# Designing a minibinder for a YhcH/YjgK/YiaL family protein

The target is a YhcH/YjgK/YiaL family protein from Eubacteriales.

Target sequence: MIYTDMEHLGRYRGITPALDTAIAYLLEHGLEGLTSGRNEVDGENVYINRFAYTTMPEAETAFEAHRLYADIHLLAEGEEYIGITPMERMTITGEDPATDGIDCTGETEALFPMEPGKVLIAFPEDAHRVKINRGGPCHVEKAVVKVRV

Starting binder: LYRELYKILYKGMSKEDLKEFLKELGEAMQEIDAGNREEAREEFIEYLRELAAREKNPEVIAALQELVRLFSESPYGMDNFSSEVYQHLPPGYF

Folding the sequences together gives this model.
Amino acid sequence: MIYTDMEHLGRYRGITPALDTAIAYLLEHGLEGLTSGRNEVDGENVYINRFAYTTMPEAETAFEAHRLYADIHLLAEGEEYIGITPMERMTITGEDPATDGIDCTGETEALFPMEPGKVLIAFPEDAHRVKINRGGPCHVEKAVVKVRV
Amino acid sequence: LYRELYKILYKGMSKEDLKEFLKELGEAMQEIDAGNREEAREEFIEYLRELAAREKNPEVIAALQELVRLFSESPYGMDNFSSEVYQHLPPGYF
């Protein structure tokens, strides 16, 4: 996993072509012009899901992971924690290949504070749980860049 | 709650109906973003009723009816539901 910010995101160029495409998009456009739902960047290699939610207590959130895509998590508004635990410590409870989804359970190993300007990249080896309260229920405007691995 | 309702729809609806549902949800959320929340919510609720009336799968019907109830009771229910939908969009579906 990578926990960074928009100022330093360019440091992670050169890992894969799809990640380079995602980073270049974010450095040029930020989150401007994104609409609710799927936003196109580069076909199935890179796209952005835009949505909103209210945060909740950690115990009410669930872990998930993905096989085909890495996630780049960014907030346009609000605050949350994202919990990260290596998949090797998780118990898989379900899979849905059509959504590239893995449901899993386990203990939260680390909590990462998220706010506008922060960037978290979760790779397939990173189980993640989102929507976690930082200071209580908070409205979050979210973007998740899906990057084909 | 909303994630489970979405899973029922996703797994129980035909691919054609699911595509229509996602398109209608997207249009409704765009209207909400544009400041037309109450009209968009009422129109989407009516769409759900029509969809439930033509659906044959009892689990899907029950999930659609529950969404009608939840969205009728809360102006922001659609925001919470859409977050679960958009977090779990199929990569090759669009």

All structures and binding outcomes here are computed predictions, with no experimental measurements behind them.

## Helix 1, helix 5 and the C-terminal loop

What happens to binding if the binder's Lys11 goes to Ala, Ser83 to Gly and Gln87 to Leu? These residues respectively graze the target's Asp96, rest on its Tyr53 and lie against its Phe51.

Predicted binding gets weaker, so the starting design remains the parent, the base for further swaps. The mutant has no reliable pose. Glycine may loosen helix 5, but the swaps cannot be judged separately.

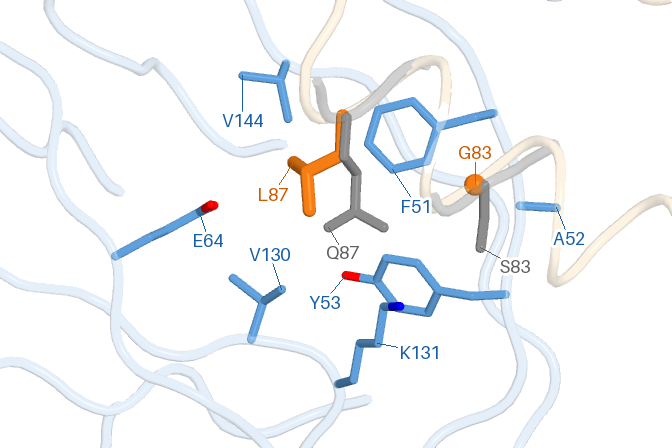
Gln87 to Leu and Ser83 to Gly near the target's Phe51, Tyr53 and Lys131, with old side chains gray, new ones orange and target residues blue. Each close-up shows one of several predicted models, with close polar atoms joined by dashes; the text follows the consensus of the predictions, so the two can differ.

Is binding preserved with Tyr10 to Gly, Ser83 to Met and Gly92 to Ser? Tyr10 covers the target's Ala98 and Thr99, Ser83 meets its Tyr53, and Gly92 skims its Glu44.

No, it is predicted to fall, and the parent stays. Placement on the target becomes uncertain, perhaps because a ring is lost at position 10 or methionine crowds position 83.

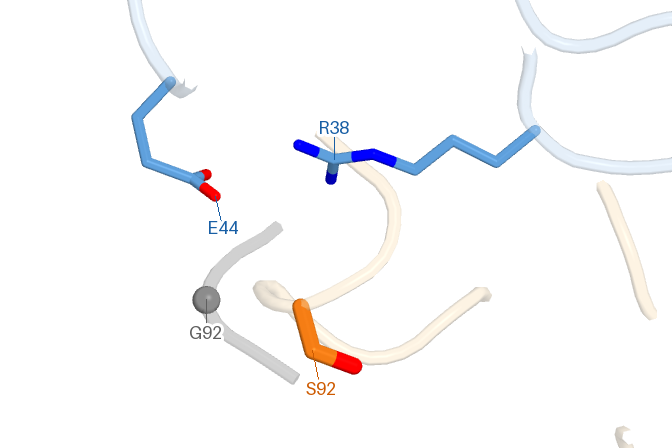
Gly92 to Ser near the target's Arg38 and Glu44, with the mutant laid onto the parent's pose.

Do Tyr86 to Glu and Phe94 to Ile damage binding? Tyr86 lies against the target's Ser36, Gly37 and Phe51, with a backbone hydrogen bond to its Asn49. Phe94 brushes the target's Arg38, Glu40 and Glu44.

They do in the prediction, and both are dropped. No dependable pose emerges. Glutamate is plausibly a poor substitute for a ring beside the target's Phe51, though Ile94 may contribute.

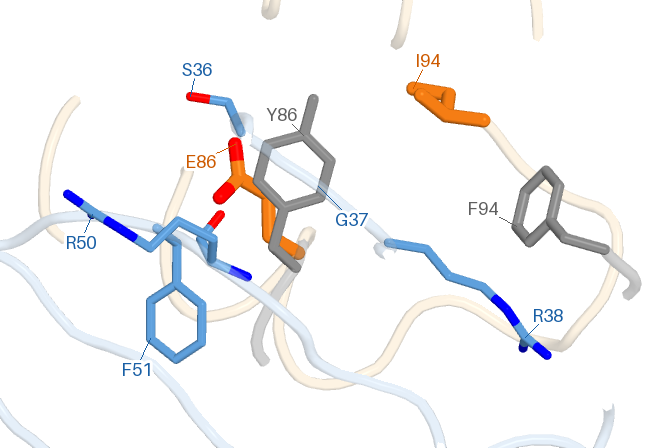
Tyr86 to Glu and Phe94 to Ile near the target's Ser36, Gly37, Arg38 and Phe51.

## Around loop positions 89 to 91

Does the mutant with Gln65 to Glu and Pro91 to Leu hold the target more tightly? Gln65 has no steady target contact, while Pro91 sits against the target's Tyr47, Tyr69 and Thr99.

Seemingly yes: predicted binding improves, and this becomes the parent. Leu91 forms a backbone-to-backbone hydrogen bond with the target's Ala98 and rests on its Asp100. Unlike proline, leucine has a backbone NH to donate, which may explain the gain. Glu65 makes no lasting contact, but its share is unknown.

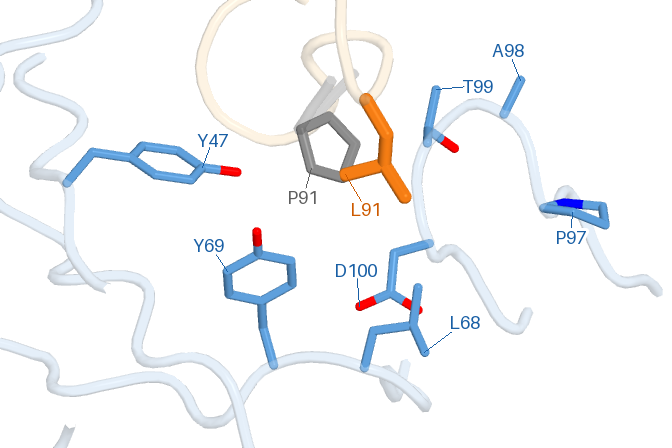
Pro91 to Leu among the target's Tyr69, Ala98, Thr99 and Asp100.

Do Leu89 to Arg and Pro90 to Asn weaken binding? Leu89 leans on the target's Arg38, and Pro90 lightly touches its Ala98 and Thr99.

Yes, greatly, as modelled, so the parent stands. The pose becomes unreliable. Arg89 may be repelled by the target's Arg38, and losing proline may slacken the loop.

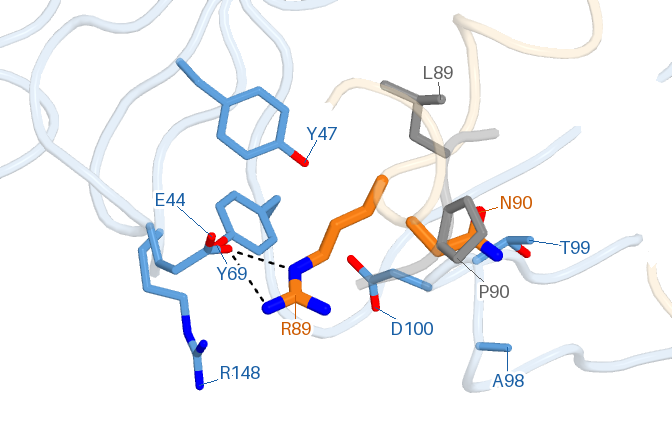
Leu89 to Arg and Pro90 to Asn, with the target's Glu44, Tyr47, Ala98 and Thr99.

What consequence do Asp33 to Leu, Pro90 to Asn and Leu91 to Tyr have? Asp33 hydrogen-bonds to the target's Ser36, Pro90 grazes its Ala98 and Thr99, and Leu91 engages its Ala98 and Asp100.

Predicted binding becomes much weaker, and the mutant is discarded. It has no convincing pose. A leucine side chain cannot hydrogen-bond, and tyrosine may be too bulky at 91. Asn90 appears in both sharp losses, though never alone.

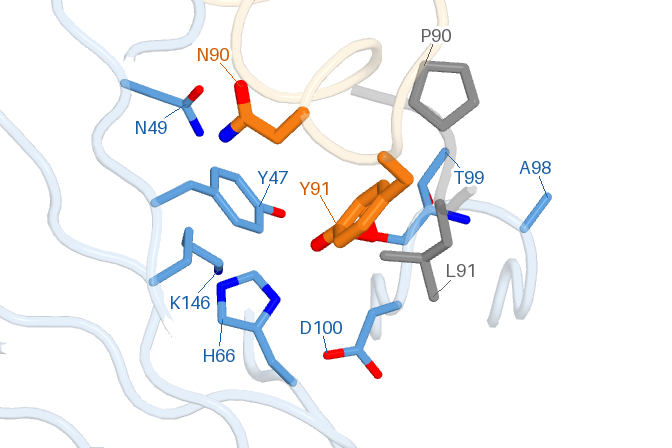
Leu91 to Tyr and Pro90 to Asn near the target's Tyr47, Ala98, Thr99 and Asp100.

What happens if Leu89, which rests on the target's Arg38, goes to Glu?

Nothing much: predicted binding is roughly unchanged, and the parent keeps leucine. Glu89 makes a salt bridge with the target's Arg38 and a hydrogen bond to its Asn49. These may just repay the lost packing and the cost of stripping water from a charge.

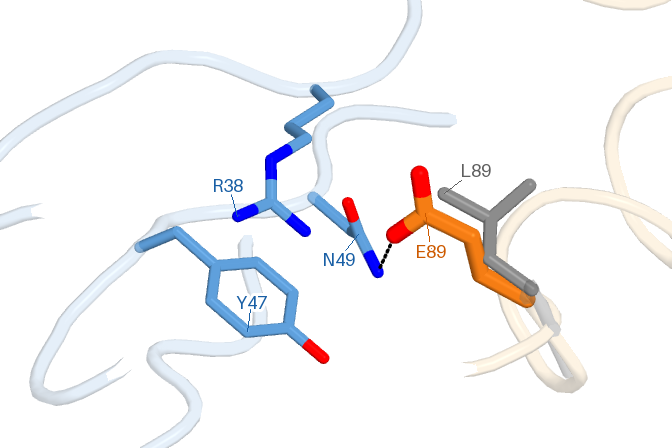
Leu89 to Glu beside the target's Arg38, Tyr47 and Asn49.

## Helix 5 and the adjoining loop

Is binding preserved when Asn80, which has no steady target contact, goes to Asp?

It is preserved and improved in the prediction, and Asp80 joins the parent. It makes no steady contact either, so contacts do not explain the gain.

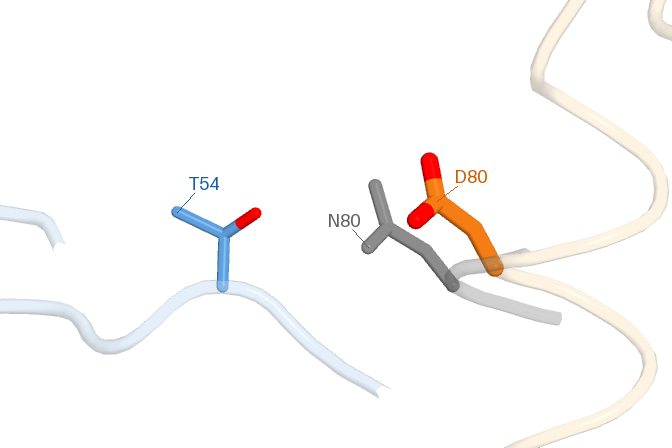
Asn80 to Asp near the target's Thr54.

Does Leu89 to Ile, at the contact with the target's Arg38, damage binding?

It does; predicted binding suffers, and leucine stays. Ile89 only brushes the target's Arg38, Asn49, Ala98 and Thr99, although the binder's Pro90 settles onto that Thr99. Branching nearer the backbone probably suits the arginine contact less well.

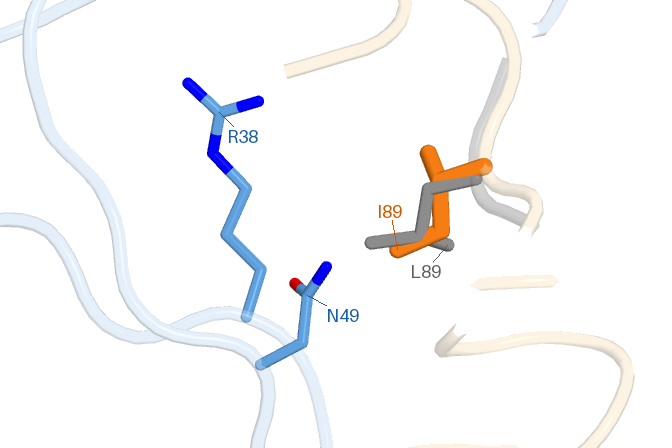
Leu89 to Ile beside the target's Arg38 and Asn49.

Does the binder hold on more tightly if the same Leu89, lying against the target's Arg38, goes to Ala?

Seemingly not: its predicted grip loosens sharply, and the parent is unchanged. No trustworthy pose remains. Alanine is probably too short to engage the arginine as leucine and glutamate do.

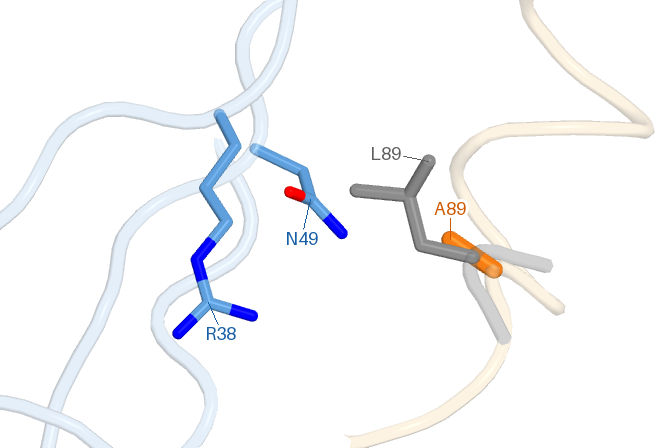
Leu89 to Ala beside the target's Arg38 and Asn49.

## Helix 2, helix 5 and the loop

Does Gly26 to Thr, at a helix 2 position without steady target contact, weaken binding?

No, it greatly strengthens predicted binding and gives the new parent. Thr26 only grazes the target's Ser36, but the binder's Gln30 gains a hydrogen bond to the target's Thr35. Replacing flexible glycine may steady the helix and position its polar side chains.

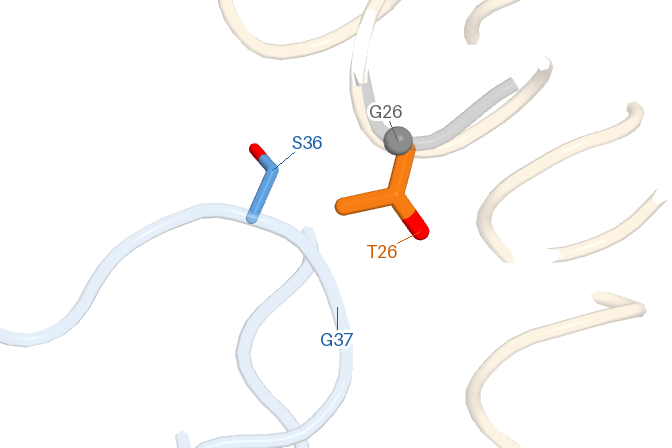
Gly26 to Thr beside the target's Ser36 and Gly37.

What consequence do Ser83 to Met, Glu84 to Val and Phe94 to Ile have? Ser83 skims the target's Phe51, Ala52, Tyr53 and Lys131. Glu84 forms a salt bridge with that lysine, and Phe94 now rests on the target's Arg38.

Computed binding becomes far weaker, and none is kept. The pose is uncertain. Valine cannot make the salt bridge, a likely cost, but Met83 and Ile94 also appeared in earlier weakened mutants.

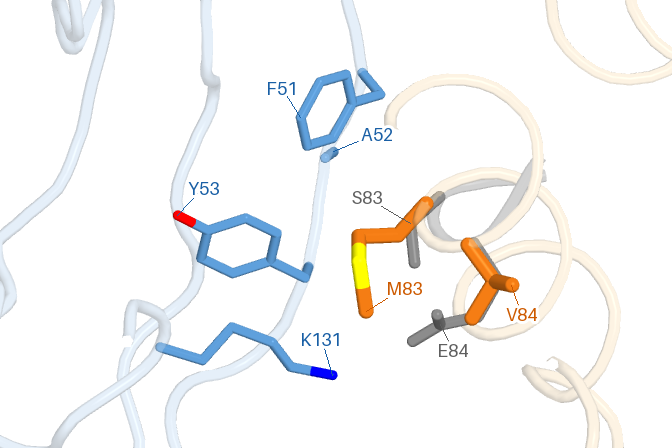
Ser83 to Met and Glu84 to Val near the target's Phe51, Ala52, Tyr53 and Lys131.

What happens if Leu89, still against the target's Arg38, goes to Phe?

Predicted binding gets much weaker, so leucine remains. Phe89 loses the arginine and only brushes the target's Asn49, Ala98 and Thr99, while the binder's His88 stops packing against that Thr99. The ring may be too bulky to sit where leucine does.

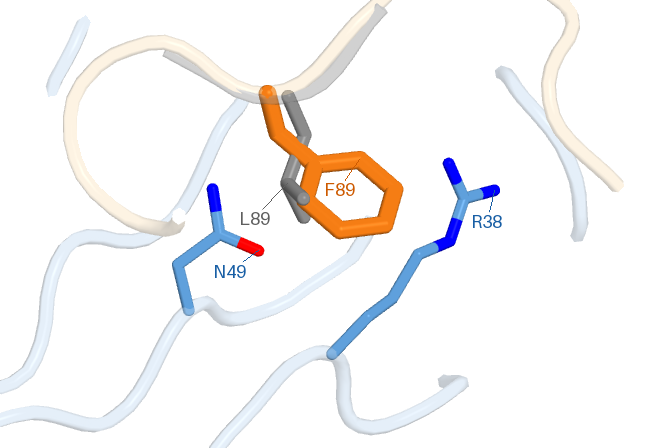
Leu89 to Phe beside the target's Arg38 and Asn49.

## Helices 1, 2 and 5 and the C-terminus

Is binding preserved with Asp33 to Glu, Glu84 to Asp and Phe94 to His? The old residues respectively hydrogen-bond to the target's Ser36, pair with its Lys131 and lie on its Arg38.

No, predicted binding is reduced, and the parent stays. Both acids keep their partners, but His94 only skims the target's Arg38, Glu40 and Glu44. The binder's Ser83 gains a hydrogen bond to the target's Ala52 backbone, while its Tyr10, Gln30 and His88 lose contacts with the target's Ala98, Thr35 and Thr99, respectively. Altered side-chain lengths may shift the whole fit.

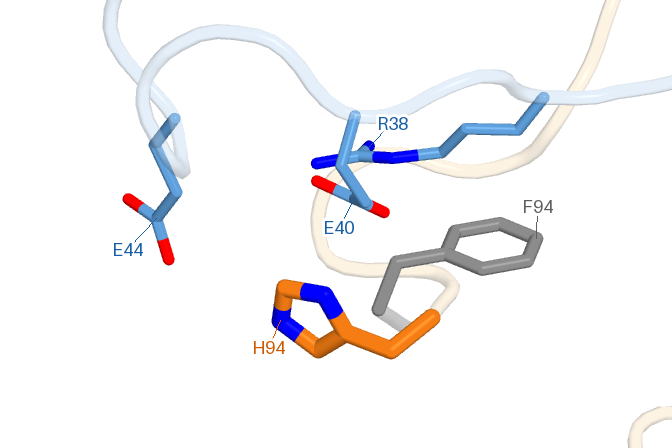
Phe94 to His near the target's Arg38, Glu40 and Glu44.

Do Tyr10 to Arg, Gly77 to Lys and Phe94 to Gln damage binding? Tyr10 hydrogen-bonds to the target's Asp96 and lies against it and the neighboring Ala98 and Thr99. Gly77 has no steady contact, and Phe94 rests on the target's Arg38.

They don't; predicted binding improves, and all three enter the parent. Arg10 forms a salt bridge with the target's Asp96 and still packs against its Thr99. Lys77 makes no lasting contact, and Gln94 just grazes the target's Glu44.

Elsewhere, the binder's Asp33 and Asp80 gain hydrogen bonds to the target's backbone at Ser36 and Thr54, respectively. Ser83 settles on the target's Phe51, while His88 loses its packing on the target's Thr99. Charge matching by Arg10 is a plausible reason for the gain, but no swap is isolated.

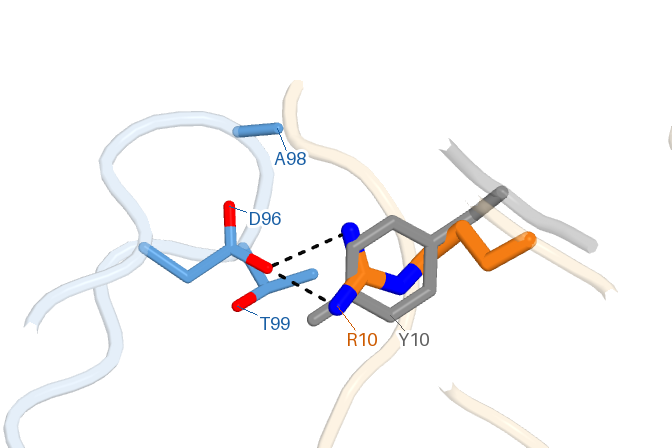
Tyr10 to Arg beside the target's Asp96, Ala98 and Thr99.

Does the mutant with Lys11 to Ile and Asp33 to Glu hold on more tightly? Lys11 brushes the target's Asp96, and Asp33 hydrogen-bonds to the side chain and backbone of its Ser36.

Seemingly not: its predicted grip loosens, and the parent is retained. Glu33 keeps both bonds and adds packing on that serine, while Ile11 has no steady contact. Losing a positive charge near the target's Asp96 may hurt, though the longer acid could also be responsible.

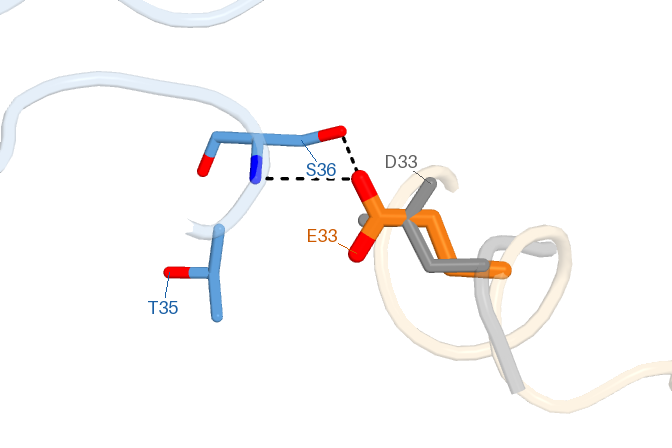
Asp33 to Glu beside the target's Thr35 and Ser36.

## The whole interface

Which design comes out best?

The last parent, which is predicted to bind far better than the start and has a confidently modelled interface. It carries Tyr10 to Arg, Gly26 to Thr, Gln65 to Glu, Gly77 to Lys, Asn80 to Asp, Pro91 to Leu and Phe94 to Gln.

Final binder: LYRELYKILRKGMSKEDLKEFLKELTEAMQEIDAGNREEAREEFIEYLRELAAREKNPEVIAALEELVRLFSESPYKMDDFSSEVYQHLPLGYQ

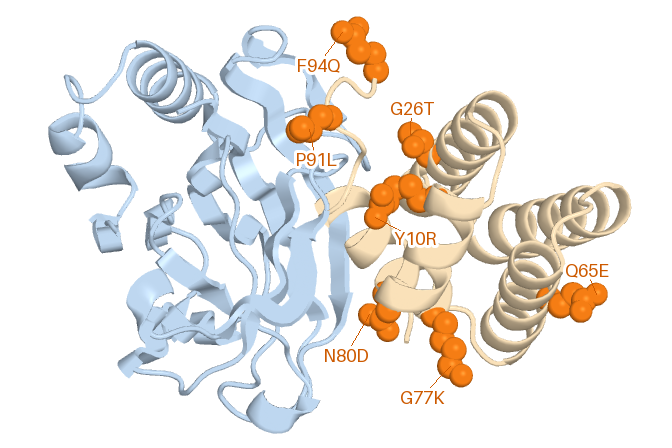
The final complex, with the target pale blue, the binder pale orange and side chains that differ from the start as orange spheres.

What does this target want from a binder?

The predictions favor positive charges on helix 1: Arg3 pairs with the target's Glu64 and Asp103, Lys7 with its Asp103, and Arg10 with its Asp96. On helix 2, they favor threonine over glycine at 26, with polar Gln30 and Asp33 bonding to the target's Thr35 and Ser36.

On helix 5, they favor small Ser83, aromatic Tyr86 and Gln87 around the target's Phe51, flanked by Asp80 at its Thr54 backbone and Glu84 at its Lys131.

In the loop, His88 hydrogen-bonds to the target's Glu64. Leu91 supplies a backbone bond to its Ala98 and packs among its Tyr69, Thr99 and Asp100, while Tyr93 holds its Arg38. Position 89 does best with leucine or glutamate, although Leu89 is not among the final model's main contacts.

The predictions argue against alanine, isoleucine or phenylalanine at 89. With less certainty, since the swaps came in groups, they also disfavor Arg89, Asn90, Met83, Glu33 and Ile94, and the loss of Lys11, the charge at 84 or the ring at 86.